A tyrosine carried on a loop of the target, a DUF6194 domain-containing protein from Deinococcus, offers a binder both an aromatic ring to rest against and a partner for hydrogen bonds. Around it lies a largely hydrophobic surface of methionines, leucines and phenylalanines, with a few basic residues. All structures here are modeled, so every effect on binding is a prediction rather than a measurement.

Target sequence: MPRPFLTVLRNSGGMDEQEMLTALRELFPRAEVTEAMNAFFWFAEGDERKLMPFLTLVTTDEHDRASRLSREGAYRLNFSLTPAEYASRFGPLPKARADWGVVDTGFDYAAPDRLMPHPIYAPLGWACIVRPGRESFEALVPLLRAAYERALT

Starting minibinder, 66 residues: MSKIEKLKKKMSKESLKFFDEAYEEFKEYFKEKGVDDEEDIEDLIEAGGVPFLELPVERKLEEEKK

A model of the two together, with the target as the first chain:
Amino acid sequence: MPRPFLTVLRNSGGMDEQEMLTALRELFPRAEVTEAMNAFFWFAEGDERKLMPFLTLVTTDEHDRASRLSREGAYRLNFSLTPAEYASRFGPLPKARADWGVVDTGFDYAAPDRLMPHPIYAPLGWACIVRPGRESFEALVPLLRAAYERALT
Amino acid sequence: MSKIEKLKKKMSKESLKFFDEAYEEFKEYFKEKGVDDEEDIEDLIEAGGVPFLELPVERKLEEEKK
């Protein structure tokens, strides 16, 4: 049986963008959030350099096209893991080299509600999830908190 | 022309200085994360760009206006 083609994620379930932004603000009330270039960037308070966010929310395909975020209602959370956290879920960090920077990890990067390697920054230990449901988000909270706590130090 | 090259063409001399400094710091970050090959680092920066390079440069440009 062929799978239905989805061109709009808004009606397929998952937390919408505003629900996610509200939840993240409640989770990280002291973090500094920058909105720029159709994305949101979270920095730990006290991060003097602000070179690396610990969490981002991307809503468009302007940065990369791996997750087809131009679909209405689509967005992707991206966050860092330690090599050990990454390896326990996906195996060792991949090498960087792939066509146009997208790493072939075997995942469908456009699939919603599935934790997976970041399509570009998996070599740095980053993971991502497209439009997670509430249960998936709640399950991710410990990983998000750990990323935040690492950025504080 | 790459996204990074297009961005650099719009920068002042002062902003290019900040760009070079940020770029070197990202290279050190990638090496600390275990990405040792210079070509791989350059490919990662070019492919992803925004959270690792363009944002801090734009922030520094905004600070210069004040």
């Amino acid at each position: 049986m062929p799978r239905p083609f989805l061109t709009v994620l808004r009606n397929s379930g998952g937390m919408d963008e505003q629900e996610m932004l509200t939840a993240l603000r409640e989770l990280f009330p002291r973090a500094e959030v920058t909105e720029a270039m159709n994305a949101f960037f979270w920095f730990a308070e006290g991060d003097e350099r602000k070179l690396m966010p610990f969490l981002t929310l991307v809503t468009t395909d302007e940065h990369d096209r791996a997750s087809r975020l131009s679909r209405e209602g689509a967005y992707r959370l991206n966050f860092s893991l330690t090599p050990a956290e990454y390896a326990s879920r996906f195996g060792p960090l991949p090498k960087a080299r792939a066509d146009w920077g997208v790493v072939d990890t075997g995942f469908d990067y456009a699939a919603p509600d599935r934790l997976m390697p970041h399509p570009i920054y998996a070599p740095l230990g980053w993971a991502c999830i497209v439009r997670p449901g509430r249960e998936s988000f709640e399950a991710l909270v410990p990983l998000l908190r750990a990323a935040y706590e690492r950025a504080l130090t | 022309m790459s996204k990074i090259e297009k961005l650099k063409k719009k920068m002042s001399k002062e902003s290019l200085k900040f760009f070079d400094e940020a770029y070197e710091e990202f290279k050190e970050y990638f090496k600390e994360k275990g990405v040792d090959d210079e070509e791989d680092i350059e490919d990662l920066i070019e492919a992803g760009g925004v959270p690792f390079l363009e944002l801090p440069v734009e922030r520094k440009l905004e600070e210069e206006k004040k």

The binder meets the site mainly through its second, third and fourth helices. Each trial makes one mutation in the running best, initially this starting design.

Trial 1, Y29K, replaces a helix 2 tyrosine that rests against the target's Met52. Computed binding goes down. The variant cannot be placed reliably on the target, but a flexible, charged lysine is plausibly a poor substitute for a phenol ring beside methionine.

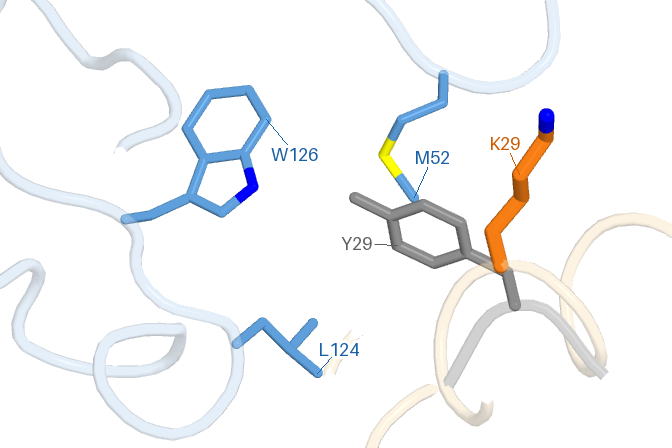
Y29K near the target's Met52, Leu124 and Trp126, with the old side chain gray, the new one orange and target residues blue. Throughout, dashed lines are the polar contacts of just the one model drawn; some don't hold up in repeat predictions, and the text doesn't count them.

Trial 2, L44F, enlarges a helix 3 leucine lying against the target's Ala96, Ile120 and Tyr121. The mutation is predicted to impair binding. No dependable pose emerges; since both side chains are hydrophobic, shape probably matters here.

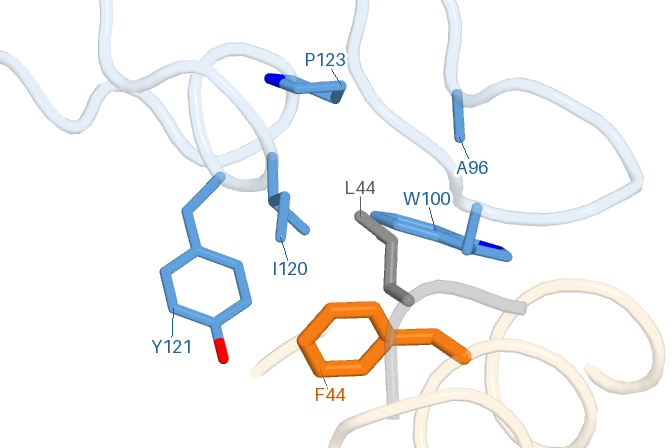
L44F among the target's Ala96, Trp100, Ile120, Tyr121 and Pro123.

In trial 3, G49I adds a side chain at the start of helix 4, where the glycine backbone hydrogen-bonds to the target's Tyr121. Computed binding falls. The binder's placement becomes uncertain, perhaps because added bulk obstructs the close approach to the tyrosine.

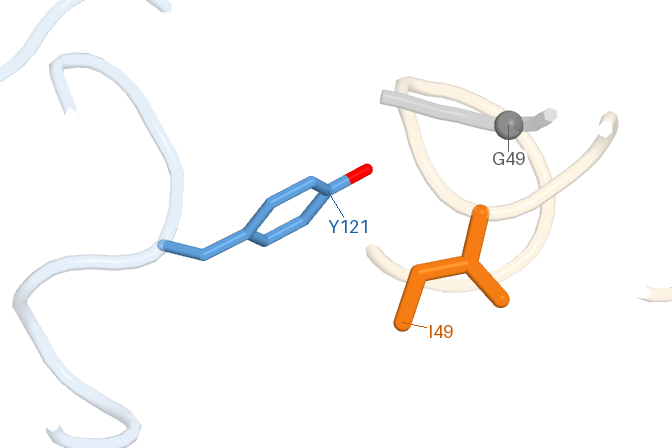
G49I beside the target's Tyr121.

Trial 4, Y29D, puts an acid in place of the tyrosine that contacts the target's Met52. Binding is predicted to weaken. There is no trustworthy pose to inspect, although aspartate, short and costly to remove from water, seems unlikely to reproduce the tyrosine's fit.

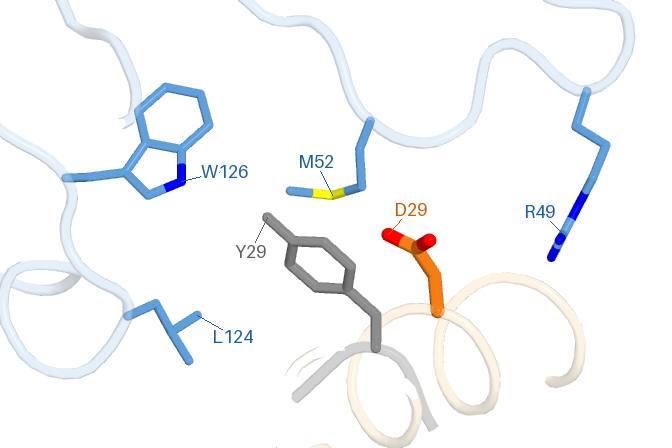
Y29D with the target's Arg49, Met52, Leu124 and Trp126.

Trial 5, L55P, alters a helix 4 leucine seated against the target's Met37, Phe41 and Phe43. Computed binding goes down. The bound arrangement is left unclear, but proline lacks both leucine's reach and a backbone amide hydrogen, so it may spoil the packing and distort the helix.

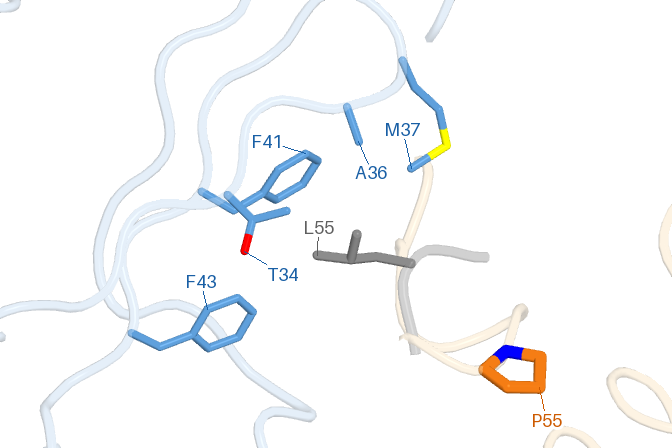
L55P laid onto the earlier design's pose, near the target's Met37, Phe41 and Phe43.

Trial 6, E58K, reverses the charge of a helix 4 glutamate with no consistent target contact. Computed binding is essentially unchanged, and the starting design remains the running best. The lysine only grazes the target's Met37. The binder's Leu44 gains contact with the target's Leu124 while its Gly49 loses the hydrogen bond to the target's Tyr121, with no evident net effect.

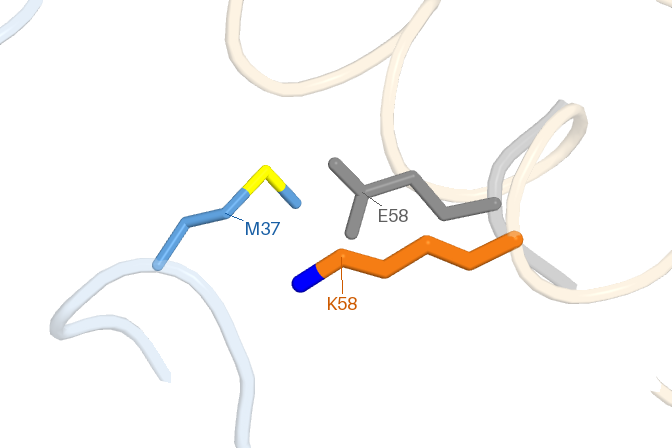
E58K near the target's Met37.

In trial 7, D43A trims a helix 3 aspartate that just brushes the target's Arg97. Computed binding goes up, and the mutation is carried forward. Ala43 settles against the target's Ala98, whose backbone now hydrogen-bonds to the binder's Asp40. The binder's Phe30 and Leu44 also reach the target's Tyr121 and Trp100, respectively. A small, helix-favoring residue may let this helix sit closer than a poorly paired charge does.

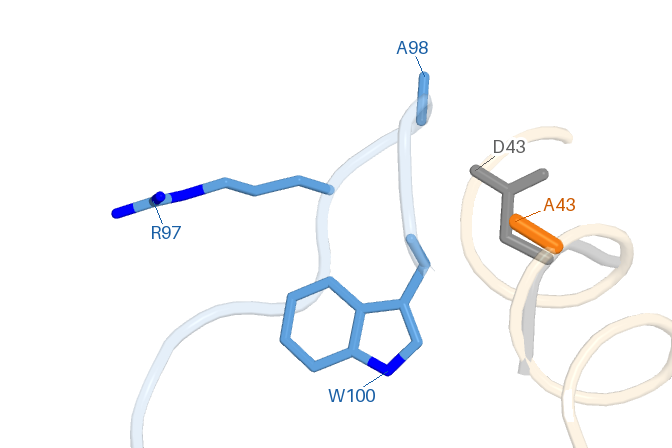
D43A beside the target's Arg97, Ala98 and Trp100.

Trial 8, R59M, replaces a helix 4 arginine that lies along the target's Lys50 and hydrogen-bonds to its backbone. The change is predicted to impair binding. Methionine keeps the packing but cannot donate that bond, a likely cause. The binder also loses hydrogen bonds at Asp40 and Leu44, and its Pro51 leaves the target's Phe41.

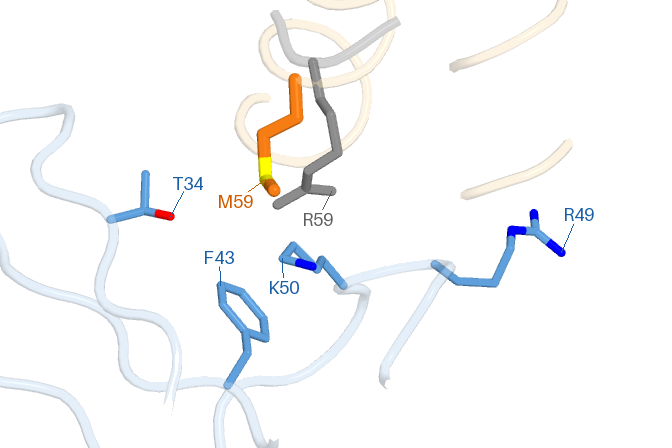
R59M with the target's Thr34, Phe43, Arg49 and Lys50.

Trial 9, F26L, shrinks a helix 2 phenylalanine that touches the target's Leu51 and Met52. It is predicted to improve binding and joins D43A in the running best. Leucine touches the same residues, so the contacts do not explain the gain; the smaller side chain may simply fit more easily.

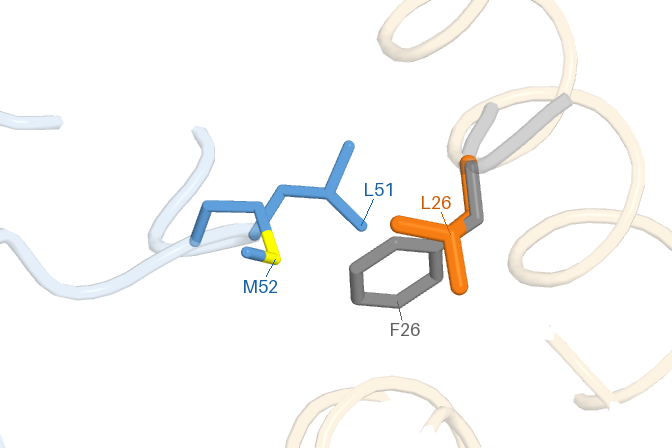
F26L beside the target's Leu51 and Met52.

Trial 10, L44I, substitutes an isomer for the leucine that now rests on the target's Tyr121 and makes a backbone hydrogen bond to it. Computed binding drops sharply. Isoleucine contacts the target's Leu124 instead. The binder's Phe30 also leaves Tyr121, and its Glu25 loses a salt bridge to the target's Arg49. Branching nearer the backbone may shift the helix, which, together with L44F, suggests a specific preference for leucine's shape.

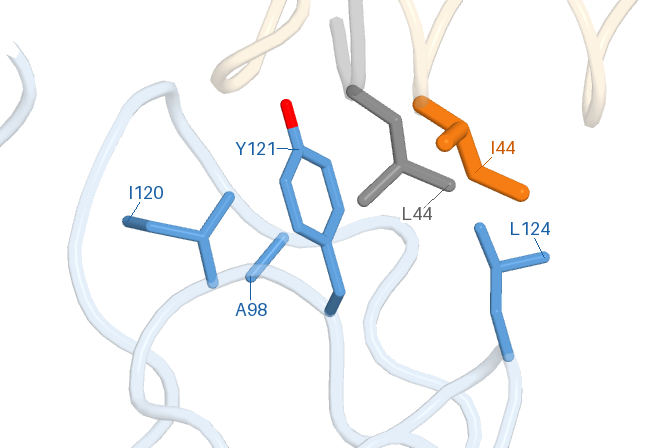
L44I among the target's Ala98, Ile120, Tyr121 and Leu124.

In trial 11, E25L replaces the helix 2 glutamate that pairs with the target's Arg49 and touches its Leu51. Computed binding declines. Leucine lies against both residues, and the binder's Leu55 picks up the target's Thr34, but this packing apparently does not repay the lost salt bridge.

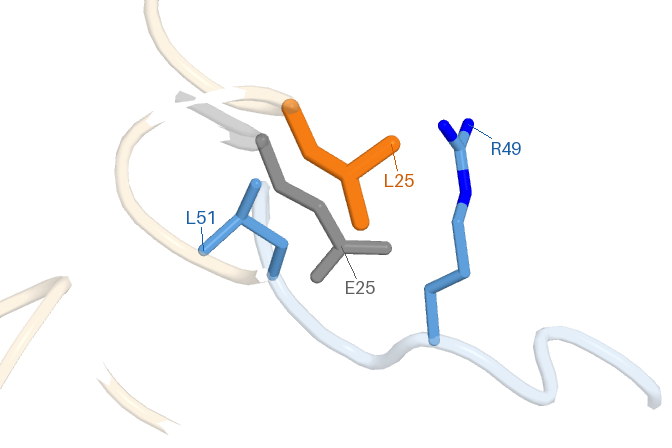
E25L beside the target's Arg49 and Leu51.

Trial 12, L55F, introduces a ring where leucine meets the target's Met37, Phe41 and Phe43. It is predicted to impair binding severely. Phe55 retains both target phenylalanines and trades Met37 for Thr34 and Ala36. Elsewhere the binder loses its Glu25 salt bridge, its Leu44 hydrogen bond and its Pro51 contact with the target's Met37. The larger side chain may lever the rest of the interface out of position.

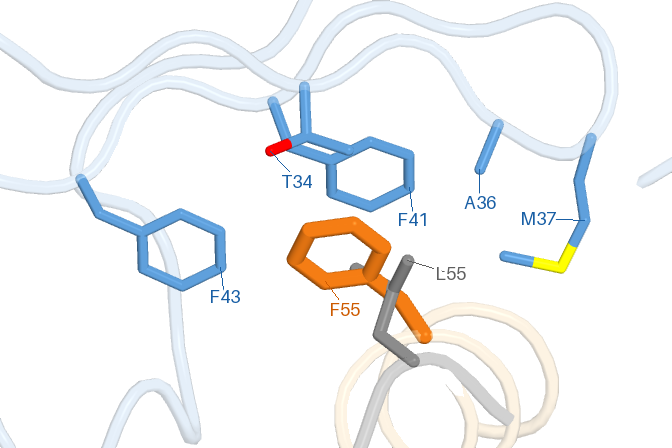
L55F among the target's Thr34, Ala36, Met37, Phe41 and Phe43.

Trial 13, Y29F, removes the hydroxyl from the tyrosine now touching the target's Leu51 and Met52. Computed binding goes down steeply. Without a reliable pose, the contacts offer no explanation. Alongside Y29K and Y29D, the result suggests that ring and hydroxyl are needed together, possibly to support the binder's own fold.

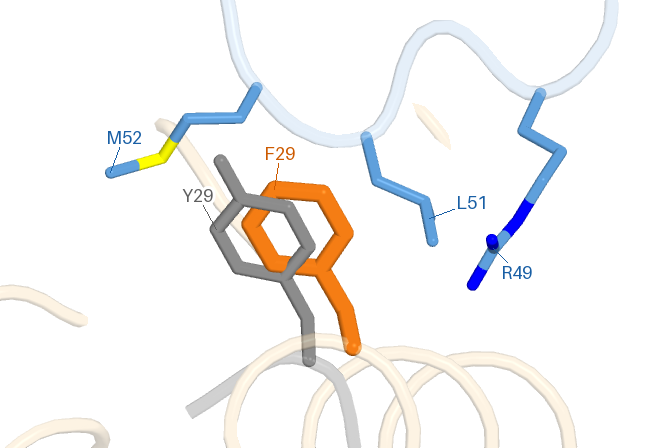
Y29F near the target's Arg49, Leu51 and Met52.

Trial 14, P56A, replaces a helix 4 proline that touches the target's Leu51 in the starting design but has no persistent contact in the running best. Computed binding goes up substantially, and the mutation is kept. Alanine makes no lasting contact either, although the binder's Phe30 gains the target's Met52. The benefit is probably indirect: restoring a backbone amide hydrogen may steady the helix that presents Phe52, Leu55 and Arg59.

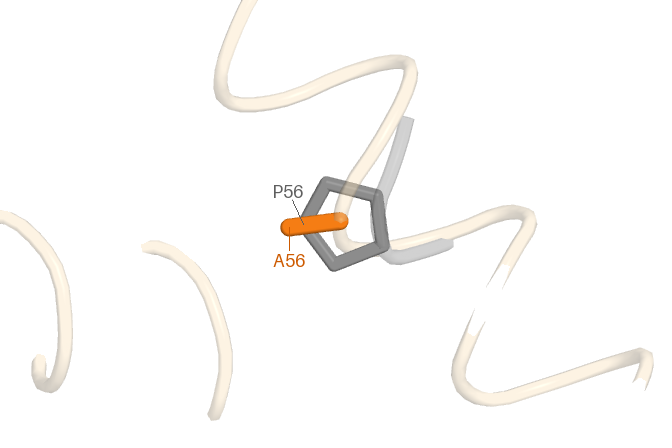
P56A, with no target residue close enough to be drawn.

In trial 15, G49M places a long, flexible side chain on the glycine whose backbone bonds to the target's Tyr121. A large loss of binding is predicted. Methionine touches the target's Met52 and Tyr121, but the hydrogen bond disappears. The binder's Phe30 and Phe52 leave the target's Met52, and its Pro51 leaves the target's Phe41. As with isoleucine, a side chain here seems to hold the surfaces apart.

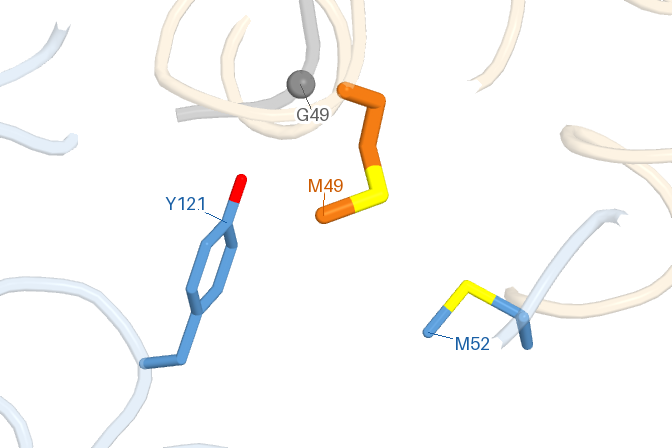
G49M beside the target's Met52 and Tyr121.

Trial 16, K13P, changes a helix 2 lysine that has no regular partner on the target. Computed binding holds about level, and the running best stands. Proline likewise makes no steady contact, and may be tolerated because it falls early in the helix.

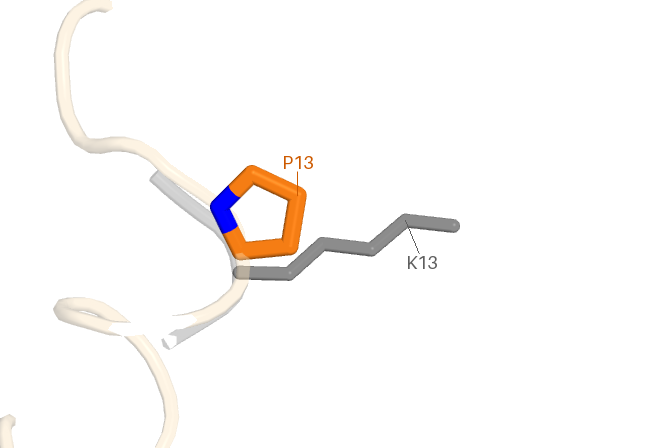
K13P, with no target residue near enough to show.

Trial 17, K65E, reverses a charge at the end of helix 4, where lysine makes no sustained target contact. Computed binding stays much the same, and the mutation is not retained. Glutamate finds no partner either, suggesting that this position lies outside the interface.

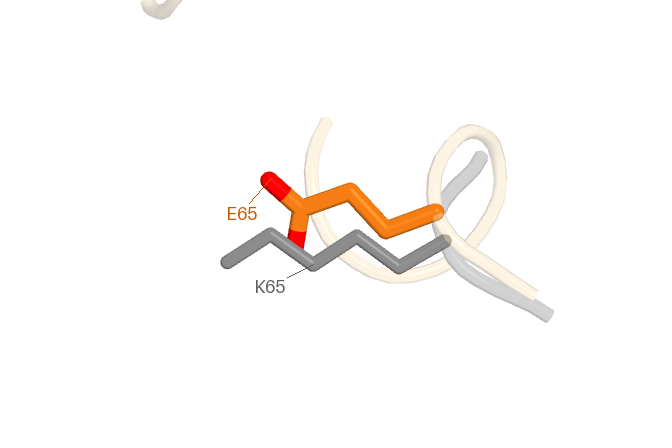
K65E, with no target residue within drawing range.

The best design overall is D43A/F26L/P56A, which has a confidently modeled interface and is predicted to bind far better than the starting design.

Final sequence: MSKIEKLKKKMSKESLKFFDEAYEELKEYFKEKGVDDEEDIEALIEAGGVPFLELAVERKLEEEKK

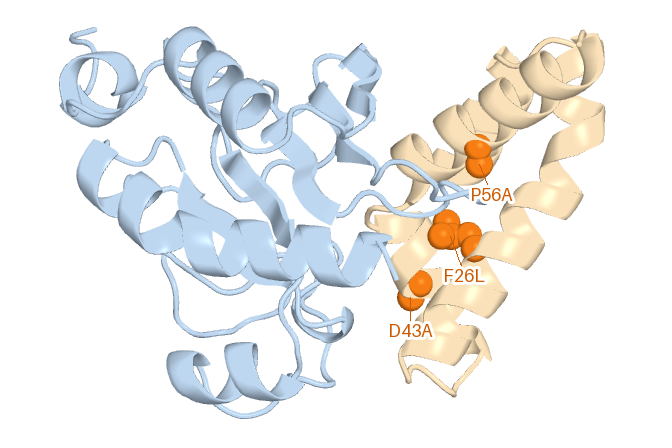
The whole final complex, with the target pale blue, the binder pale orange and the side chains of D43A/F26L/P56A as orange spheres.

Taken together, the predictions favor a binder that brings its backbone close to the target's Tyr121, with hydrogen bonds at Leu44, Gly48 and Gly49. Leucine is preferred at binder position 44 and glycine at 49, with a small, neutral alanine nearby at 43. The target's Leu51, Met52 and Leu124 call for a hydrophobic face, supplied by the binder's Leu26, Tyr29 and Phe30, with the tyrosine's hydroxyl intact. On helix 4, Pro51, Phe52 and Leu55 cover the patch formed by the target's Met37, Phe41 and Phe43, and alanine serves better than proline at position 56. Polar side chains keep a role: arginine at binder position 59 bonds to the backbone of the target's Lys50, and glutamate is favored over leucine at 25, although its salt bridge is absent from the final model.

The predictions argue against substituting the binder's Tyr29, adding bulk at 44, 49 or 55, moving the branch point at 44, and placing proline in the middle of helix 4. They favor closely fitting side chains on regular helices over added hydrophobic bulk.